Engineer: How does an antibody grip a site where greasy side chains sit among charges and exposed loop backbone? Any polar group it covers gives up water and needs a new partner. The target here is a bacterial DUF1801 domain-containing protein.

Target sequence: MTETRYGTFAELLADTNLEMRPVATALRELILDVHPEAVEVVRLGDRAATFGVGPKKMSEAHSYVLPYDNWVNLGFFWGANLDDPDSRLEGTGANMRHVKVRTLDEVADPTLRALIQEALAERQAAAGPTNGA

Starting antibody Fv: VH: EVQLVQSGAEVKKPGSSVKVSCKASGYTFDDYSISWVRQAPGQGLEWMGEITPGFGDTYYAQKFQGRVTITADESTSTAYMELSSLRSEDTAVYYCARGPIFFGSPLEYWGQGTLVTVSS VL: NFMLTQPHSVSESPGKTVTISCTRSSGSIRDDAVQWYQQRPGSAPTTVIYRDYRRASGVPDRFSGSIDSSSNSASLTISGLKTEDEADYYCQSSDSSINVRVFGGGTKLTVL

Predicted complex (target, then binder):
């Protein structure tokens, strides 16, 4: 493998539009506030950071932060399993869902914290008691 | 070096099915998506669907919903596209292409294409 | 979902500048990133522009991408045209609300 696949969040931000860096950072901080023990894997090949009960992308990650030029996706690998009473989630695949977040004010919306909490609980339950305990 | 190598050309009768393979090498198969894009003779590119390997999450263009099935085998690093109920207008070159698992990013590596001809 | 409309063909002389448009039929062109691909006869497409304006590795800086919200369109601009630029060009965007990719109809660029 010759491509750079992993790195730091600072390296992810360096390739992120200047206006979106505060939004991406705030979303990361929100995820880590909900799940302080999250295993963060910054996947430069995906241009995203993933957060999970373990380091595996699909089976163990509950959330991701994916910056674009004019928004940041707060995503959930198993988003179809989450309660979404405010209809915030986008996506039609079997499992993955996301929210487009365009401003810092939107990061403060308590529905985003609620979705992250649901995503963590979902992955803790799916991984089983010996993995998430 | 990233490579996507597809199975050979096929000639099919109307009403049958075709299954095209796409063997990936040079990268960690589960870290990226595989899309399928077709191109009829003299026509433009048409996205058919995408899979996230290992995870198995699939996405299909509405036009192909119900006729196309995309799968992946992690142990062989191979994606597959099966198109059923073939018609003459399904004659096309079928490409697999690798991109990040997130939409809004480019399909950066493409297979060589597989010609599927549907004729009676 | 939406369509992306491109002119069927464009032509221009070597050394000149051409602009290929890509108009989104519904929703905003800014809702999802726009990619541009080049395809030569008999070959698979290759990326020239990604995420609206970023050049892929090895692509000359005479290729540029832009977004115009007022016309709801993206554009690929090629300055200093060379005969090797003669190819088909496709824009591509996504509808992330339903997780699909959408290609424009393609534009044949002829360099005369």

Analyst: All structures and binding changes here are a computational model's predictions, not observations. Numbering is sequential along each chain. Each variant is built on, and compared with, the best design so far, called the reference.

Engineer: What does heavy-chain D57→I do in CDR-H2?

Analyst: Predicted binding is weaker. The aspartate lies against target A94 and N95 and hydrogen-bonds to their backbone, which an isoleucine side chain cannot do. That is a plausible cause, but the variant cannot be placed reliably, so its contacts are unknown.

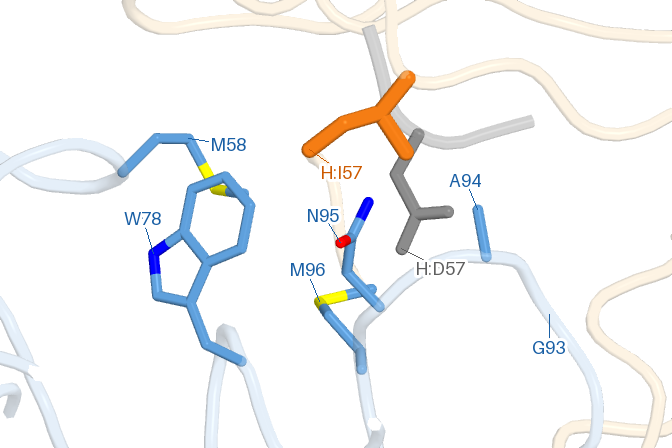
Heavy-chain D57→I near target A94 and N95, with the old side chain gray, the new one orange and target residues blue. Dashes in these pictures mark polar contacts in a single prediction; the description keeps to bonds found in a majority of the models.

Engineer: And light-chain D31→F, in CDR-L1?

Analyst: Predicted affinity hardly moves, so the reference stays. The aspartate forms a salt bridge with target R102, and its backbone bonds to target K100. Phenylalanine only grazes those residues and target W71, which suggests that the polar contacts add little net benefit.

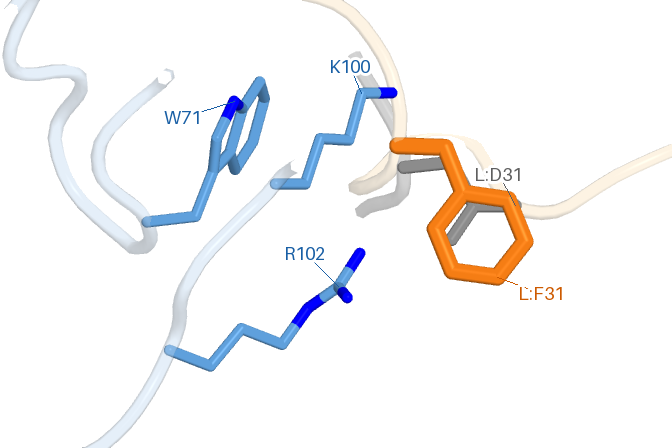
Light-chain D31→F beside target W71, K100 and R102.

Engineer: What about heavy-chain F55→W, in CDR-H2?

Analyst: It scores about level with the reference and is not kept. Both rings rest on target M58, W78 and N95, but tryptophan misses M96. Heavy-chain F102 also loses target M96, and light-chain S97 no longer leans on target E90. The larger ring appears to buy nothing.

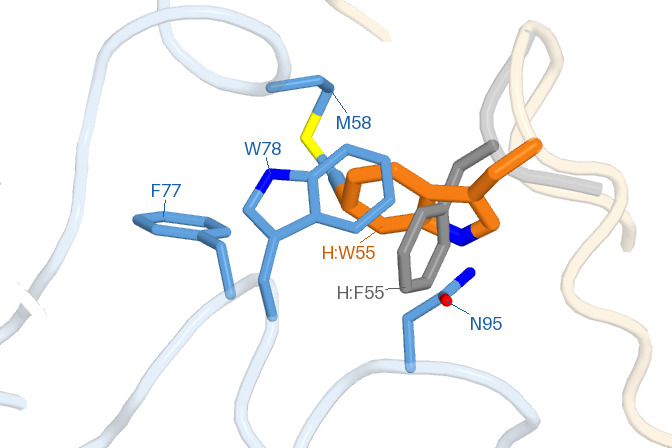
Heavy-chain F55→W among target M58, F77, W78 and N95, with the old binder laid onto the new pose.

Engineer: How does light-chain S96→N fare in CDR-L3?

Analyst: Predicted binding is essentially unchanged, and serine stays. It skims target G91, H98 and K100, whereas the longer asparagine settles against H98. Meanwhile heavy-chain D57 loses its bond to the backbone of target A94, so gain and loss may cancel.

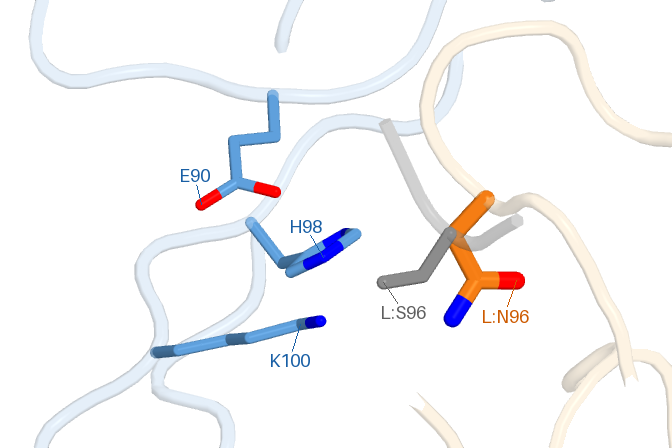
Light-chain S96→N near target E90, H98 and K100.

Engineer: In CDR-H3, what follows from heavy-chain I101→R?

Analyst: Predicted affinity falls, so the reference stands. Isoleucine sits on a hydrophobic patch formed by target M58, F77 and M96. A long, charged side chain would probably be costly to bury there, although the variant has no trustworthy pose to confirm this.

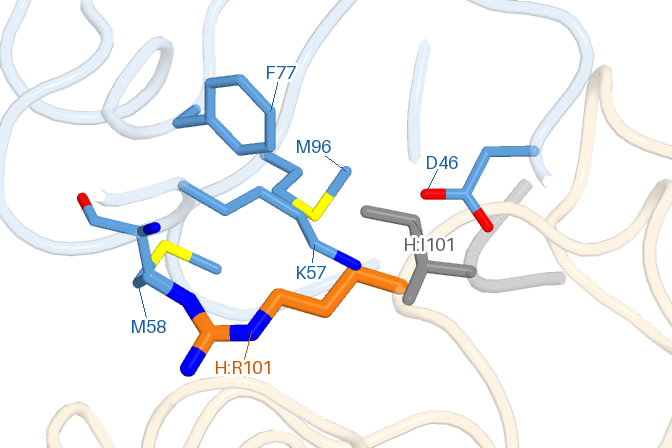
Heavy-chain I101→R with target K57, M58, F77 and M96.

Engineer: And heavy-chain G104→W, in the same loop?

Analyst: It is expected neither to help nor to hurt, and is set aside. Glycine scarcely reaches target Y68, while tryptophan covers target D46, R47, L66 and Y68. Heavy-chain E108 also gains a hydrogen bond to target T2, and light-chain R51 a salt bridge to target D69. These added contacts do not explain the flat outcome.

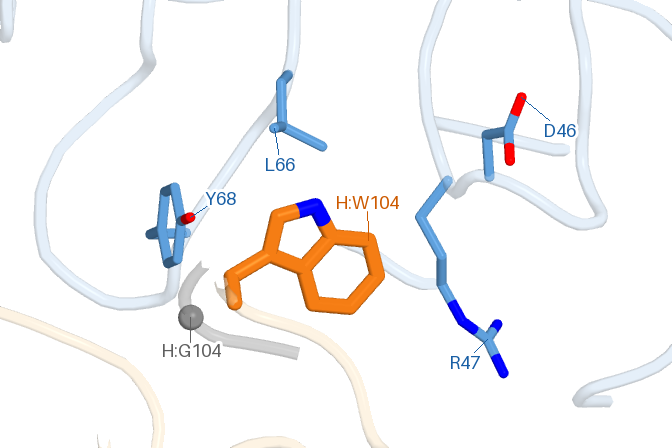
Heavy-chain G104→W beside target D46, R47, L66 and Y68.

Engineer: What happens with heavy-chain D57→N?

Analyst: It scores below the reference, with no dependable pose. Asparagine is close to aspartate in shape, but drops the charge and replaces an accepting oxygen with a donor group. Since isoleucine also scores lower, the backbone at target A94 and N95 seems to favor a carboxylate. Aspartate stays.

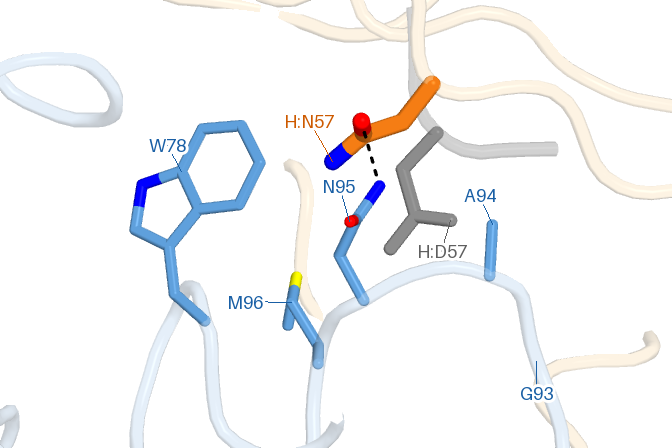
Heavy-chain D57→N by the target loop from G93 to M96.

Engineer: What about light-chain D52→F together with R54→Q, in CDR-L2?

Analyst: Predicted affinity holds steady, and neither is kept. Phenylalanine replaces a like-charge approach to target D69 with a nonpolar contact. Glutamine gives up arginine's salt bridges to target D15 and D69, and light-chain S97 slips off target E90. Relieved repulsion may offset lost attraction, but the effects cannot be separated.

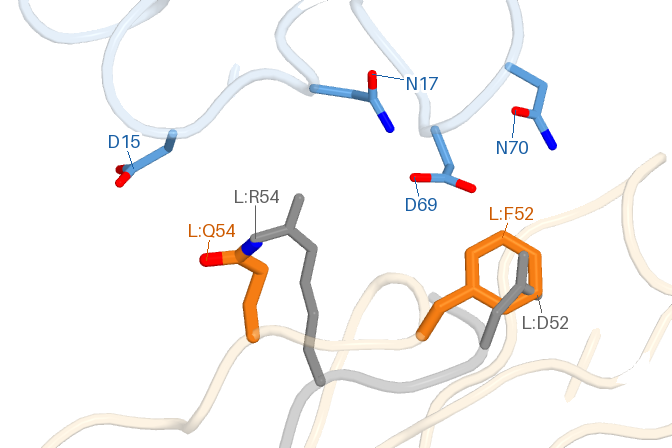
Light-chain D52→F and R54→Q near target D15, N17, D69 and N70.

Engineer: And the neighboring light-chain R51→G?

Analyst: The variant scores about the same, so arginine remains. It bonds to the backbone of target P67 and lies on Y68, but also sits near the positive target R47. Glycine sheds all of this and merely brushes target D69. New hydrogen bonds may compensate, from heavy-chain Y32 to the backbone of target E3 and from light-chain R30 to target N70.

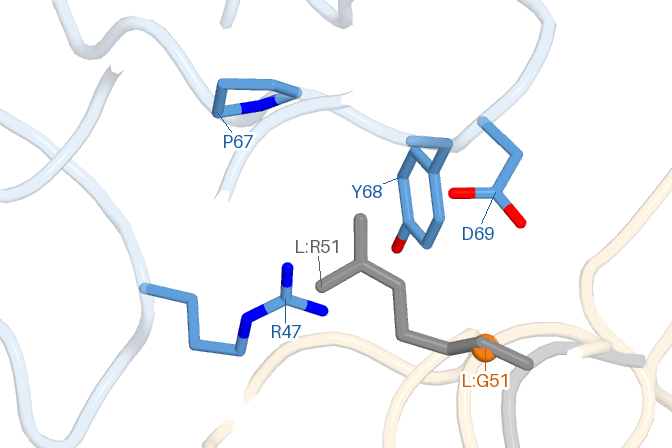
Light-chain R51→G with target R47, P67, Y68 and D69.

Engineer: What does heavy-chain P100→N do in CDR-H3?

Analyst: Predicted binding is stronger, and this becomes the reference. Proline makes only glancing contact with target G45 and D46, as asparagine does with target D46 and K57, so the contacts offer no clear explanation. Removing proline's ring might let the loop settle more comfortably.

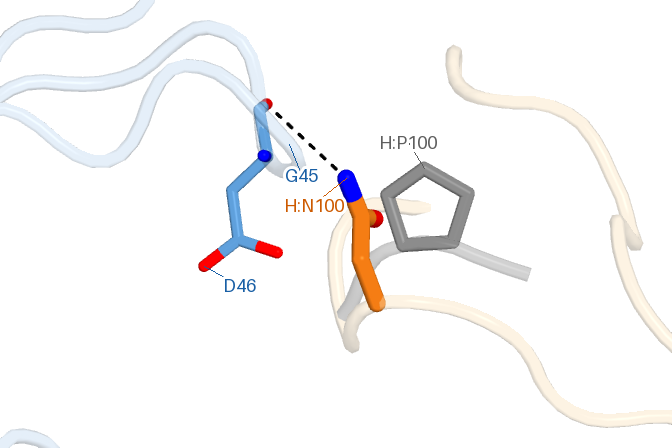
Heavy-chain P100→N beside target G45 and D46.

Engineer: On that background, how does heavy-chain F102→Y fare?

Analyst: Predicted affinity rises, and the substitution is carried forward. The ring still meets target A48, Y64, L66 and F77, and trades M96 for D46. Elsewhere, heavy-chain Y109 gains a bond to the backbone of target E3, while light-chain D32 loses its salt bridge to target K100. The hydroxyl may suit this pocket's polar rim, though no hydrogen bond is modelled for it.

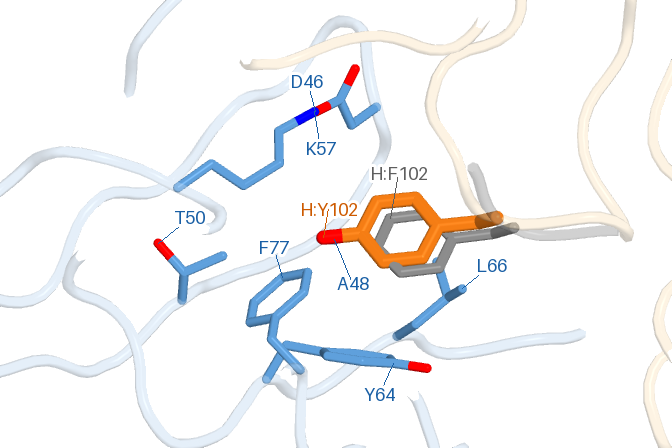
Heavy-chain F102→Y among target D46, A48, Y64, L66 and F77.

Engineer: What about light-chain Y53→K, in CDR-L2?

Analyst: Predicted binding stays where it is, as does the reference. Tyrosine rests against target D69, and lysine forms a salt bridge with it instead. The new attraction may only repay the lost ring contact and the cost of stripping water from the charges.

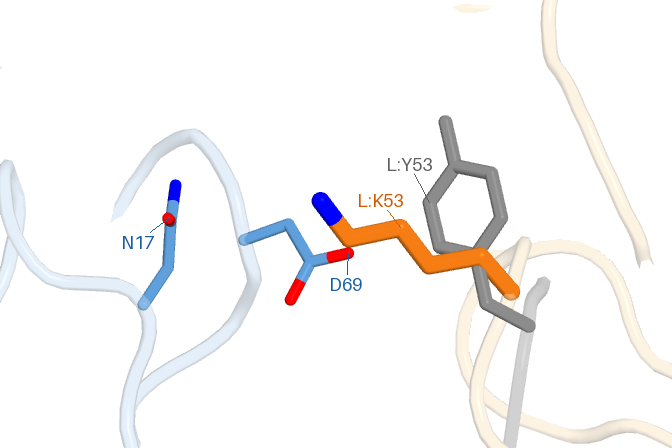
Light-chain Y53→K near target N17 and D69.

Engineer: And heavy-chain T52→Y combined with heavy-chain Y102→L?

Analyst: Predicted affinity falls sharply, and both are dropped. In CDR-H2, tyrosine keeps threonine's contact with target M58 and adds M96. In CDR-H3, leucine reaches target Y64 and M96 but abandons D46, A48, L66 and F77. Heavy-chain I101 also loses target M58, and heavy-chain Y109 its bond to target E3. An underfilled pocket could be responsible, as could crowding by the new tyrosine; neither substitution appears alone.

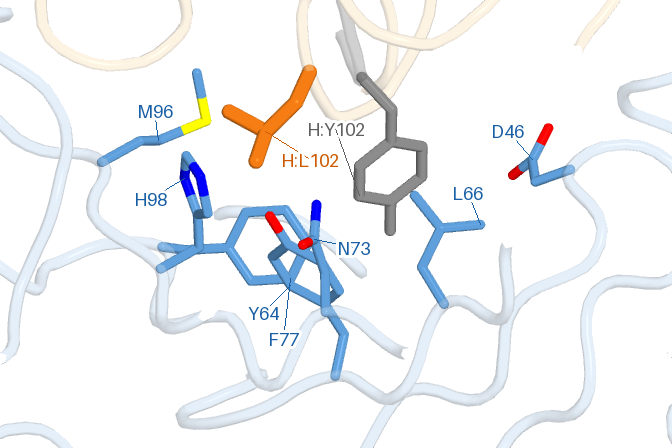
Heavy-chain Y102→L with target D46, Y64, L66, F77 and M96.

Engineer: What comes of heavy-chain S105→M with light-chain I98→L?

Analyst: The pair scores on a par with the reference and is not adopted. Methionine reaches target R47, where serine has no lasting contact, and light-chain S97 gains a hydrogen bond to target E90. Leucine preserves isoleucine's bond to target T92, presumably because it comes from the binder's backbone. The extra contacts bring no evident benefit.

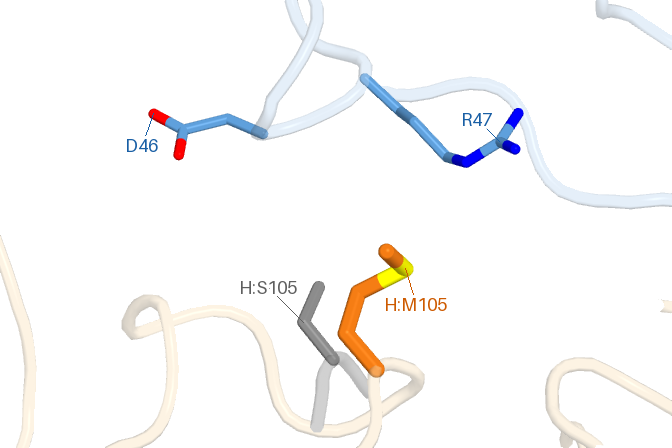
Heavy-chain S105→M beside target D46 and R47.

Engineer: How about heavy-chain F55→L?

Analyst: Predicted binding is much stronger, making this the reference. Leucine retains the contacts with target M58, F77, W78 and M96, and its backbone now hydrogen-bonds to N95. Heavy-chain D57 gains contact with target G93 and a bond to the M96 backbone, and light-chain D32 regains its salt bridge to target K100. Heavy-chain N100 and Y109 lose contacts with target D46 and E3, respectively. With tryptophan neutral, I infer that either ring is tolerated, but the smaller leucine lets CDR-H2 seat more snugly.

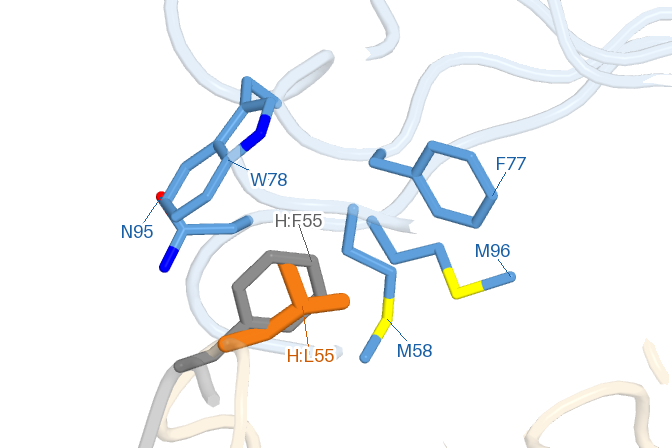
Heavy-chain F55→L among target M58, F77, W78, N95 and M96.

Engineer: And heavy-chain I101→V with light-chain A33→V?

Analyst: Together they are expected to help, and both are kept. The heavy-chain valine holds target M58 and M96 while releasing K57 and F77. The light-chain valine lies on target Y68, as alanine does. Heavy-chain N100 now touches and hydrogen-bonds to target D46, and heavy-chain Y102 reaches target K57. Light-chain D32 and S96 lose their bonds to target K100, and light-chain N99 a bond to target T92. CDR-H3 may fit better, but neither substitution can take the credit alone.

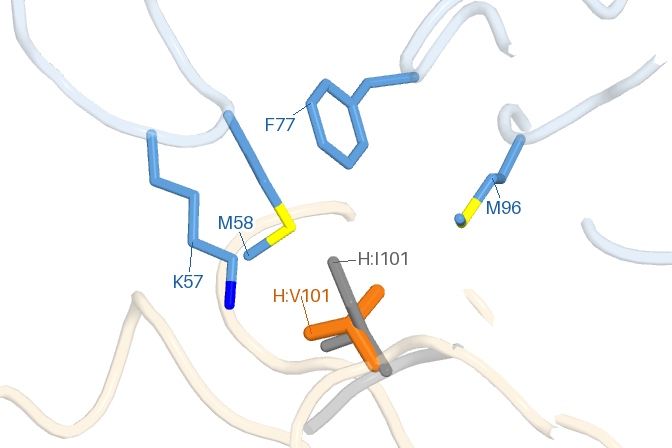
Heavy-chain I101→V near target K57, M58, F77 and M96.

Engineer: Which design comes out best overall?

Analyst: The one carrying heavy-chain F55→L, P100→N, I101→V and F102→Y, plus light-chain A33→V. Its predicted binding is far stronger than the starting design's, and its interface is modelled with confidence.

Its sequence: VH: EVQLVQSGAEVKKPGSSVKVSCKASGYTFDDYSISWVRQAPGQGLEWMGEITPGLGDTYYAQKFQGRVTITADESTSTAYMELSSLRSEDTAVYYCARGNVYFGSPLEYWGQGTLVTVSS VL: NFMLTQPHSVSESPGKTVTISCTRSSGSIRDDVVQWYQQRPGSAPTTVIYRDYRRASGVPDRFSGSIDSSSNSASLTISGLKTEDEADYYCQSSDSSINVRVFGGGTKLTVL

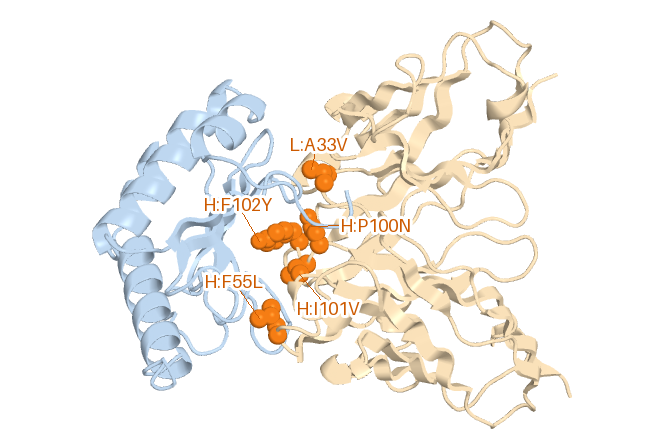
The whole final complex, with the target pale blue, the binder pale orange and side chains that differ from the start as orange spheres.

Engineer: So what does this target want from a binder?

Analyst: The predictions favor an interface carried by CDR-H2 and CDR-H3 around target M58, F77 and M96. On the heavy chain, that means compact hydrophobic side chains at 55 and 101, aspartate at 57 facing the target's loop backbone, asparagine over proline at 100, and tyrosine at 102 against target Y64 and L66. Valine at heavy-chain 101 is supported only alongside light-chain V33.

They disfavor arginine at heavy-chain 101, loss of the heavy-chain D57 carboxylate, and the heavy-chain pairing of Y52 with L102. Extra bulk at heavy-chain 104 or 105 and rearranged light-chain charges leave predicted affinity about level. Close fit on the hydrophobic patch, with partners for the backbone beside it, appears to matter more than adding contacts.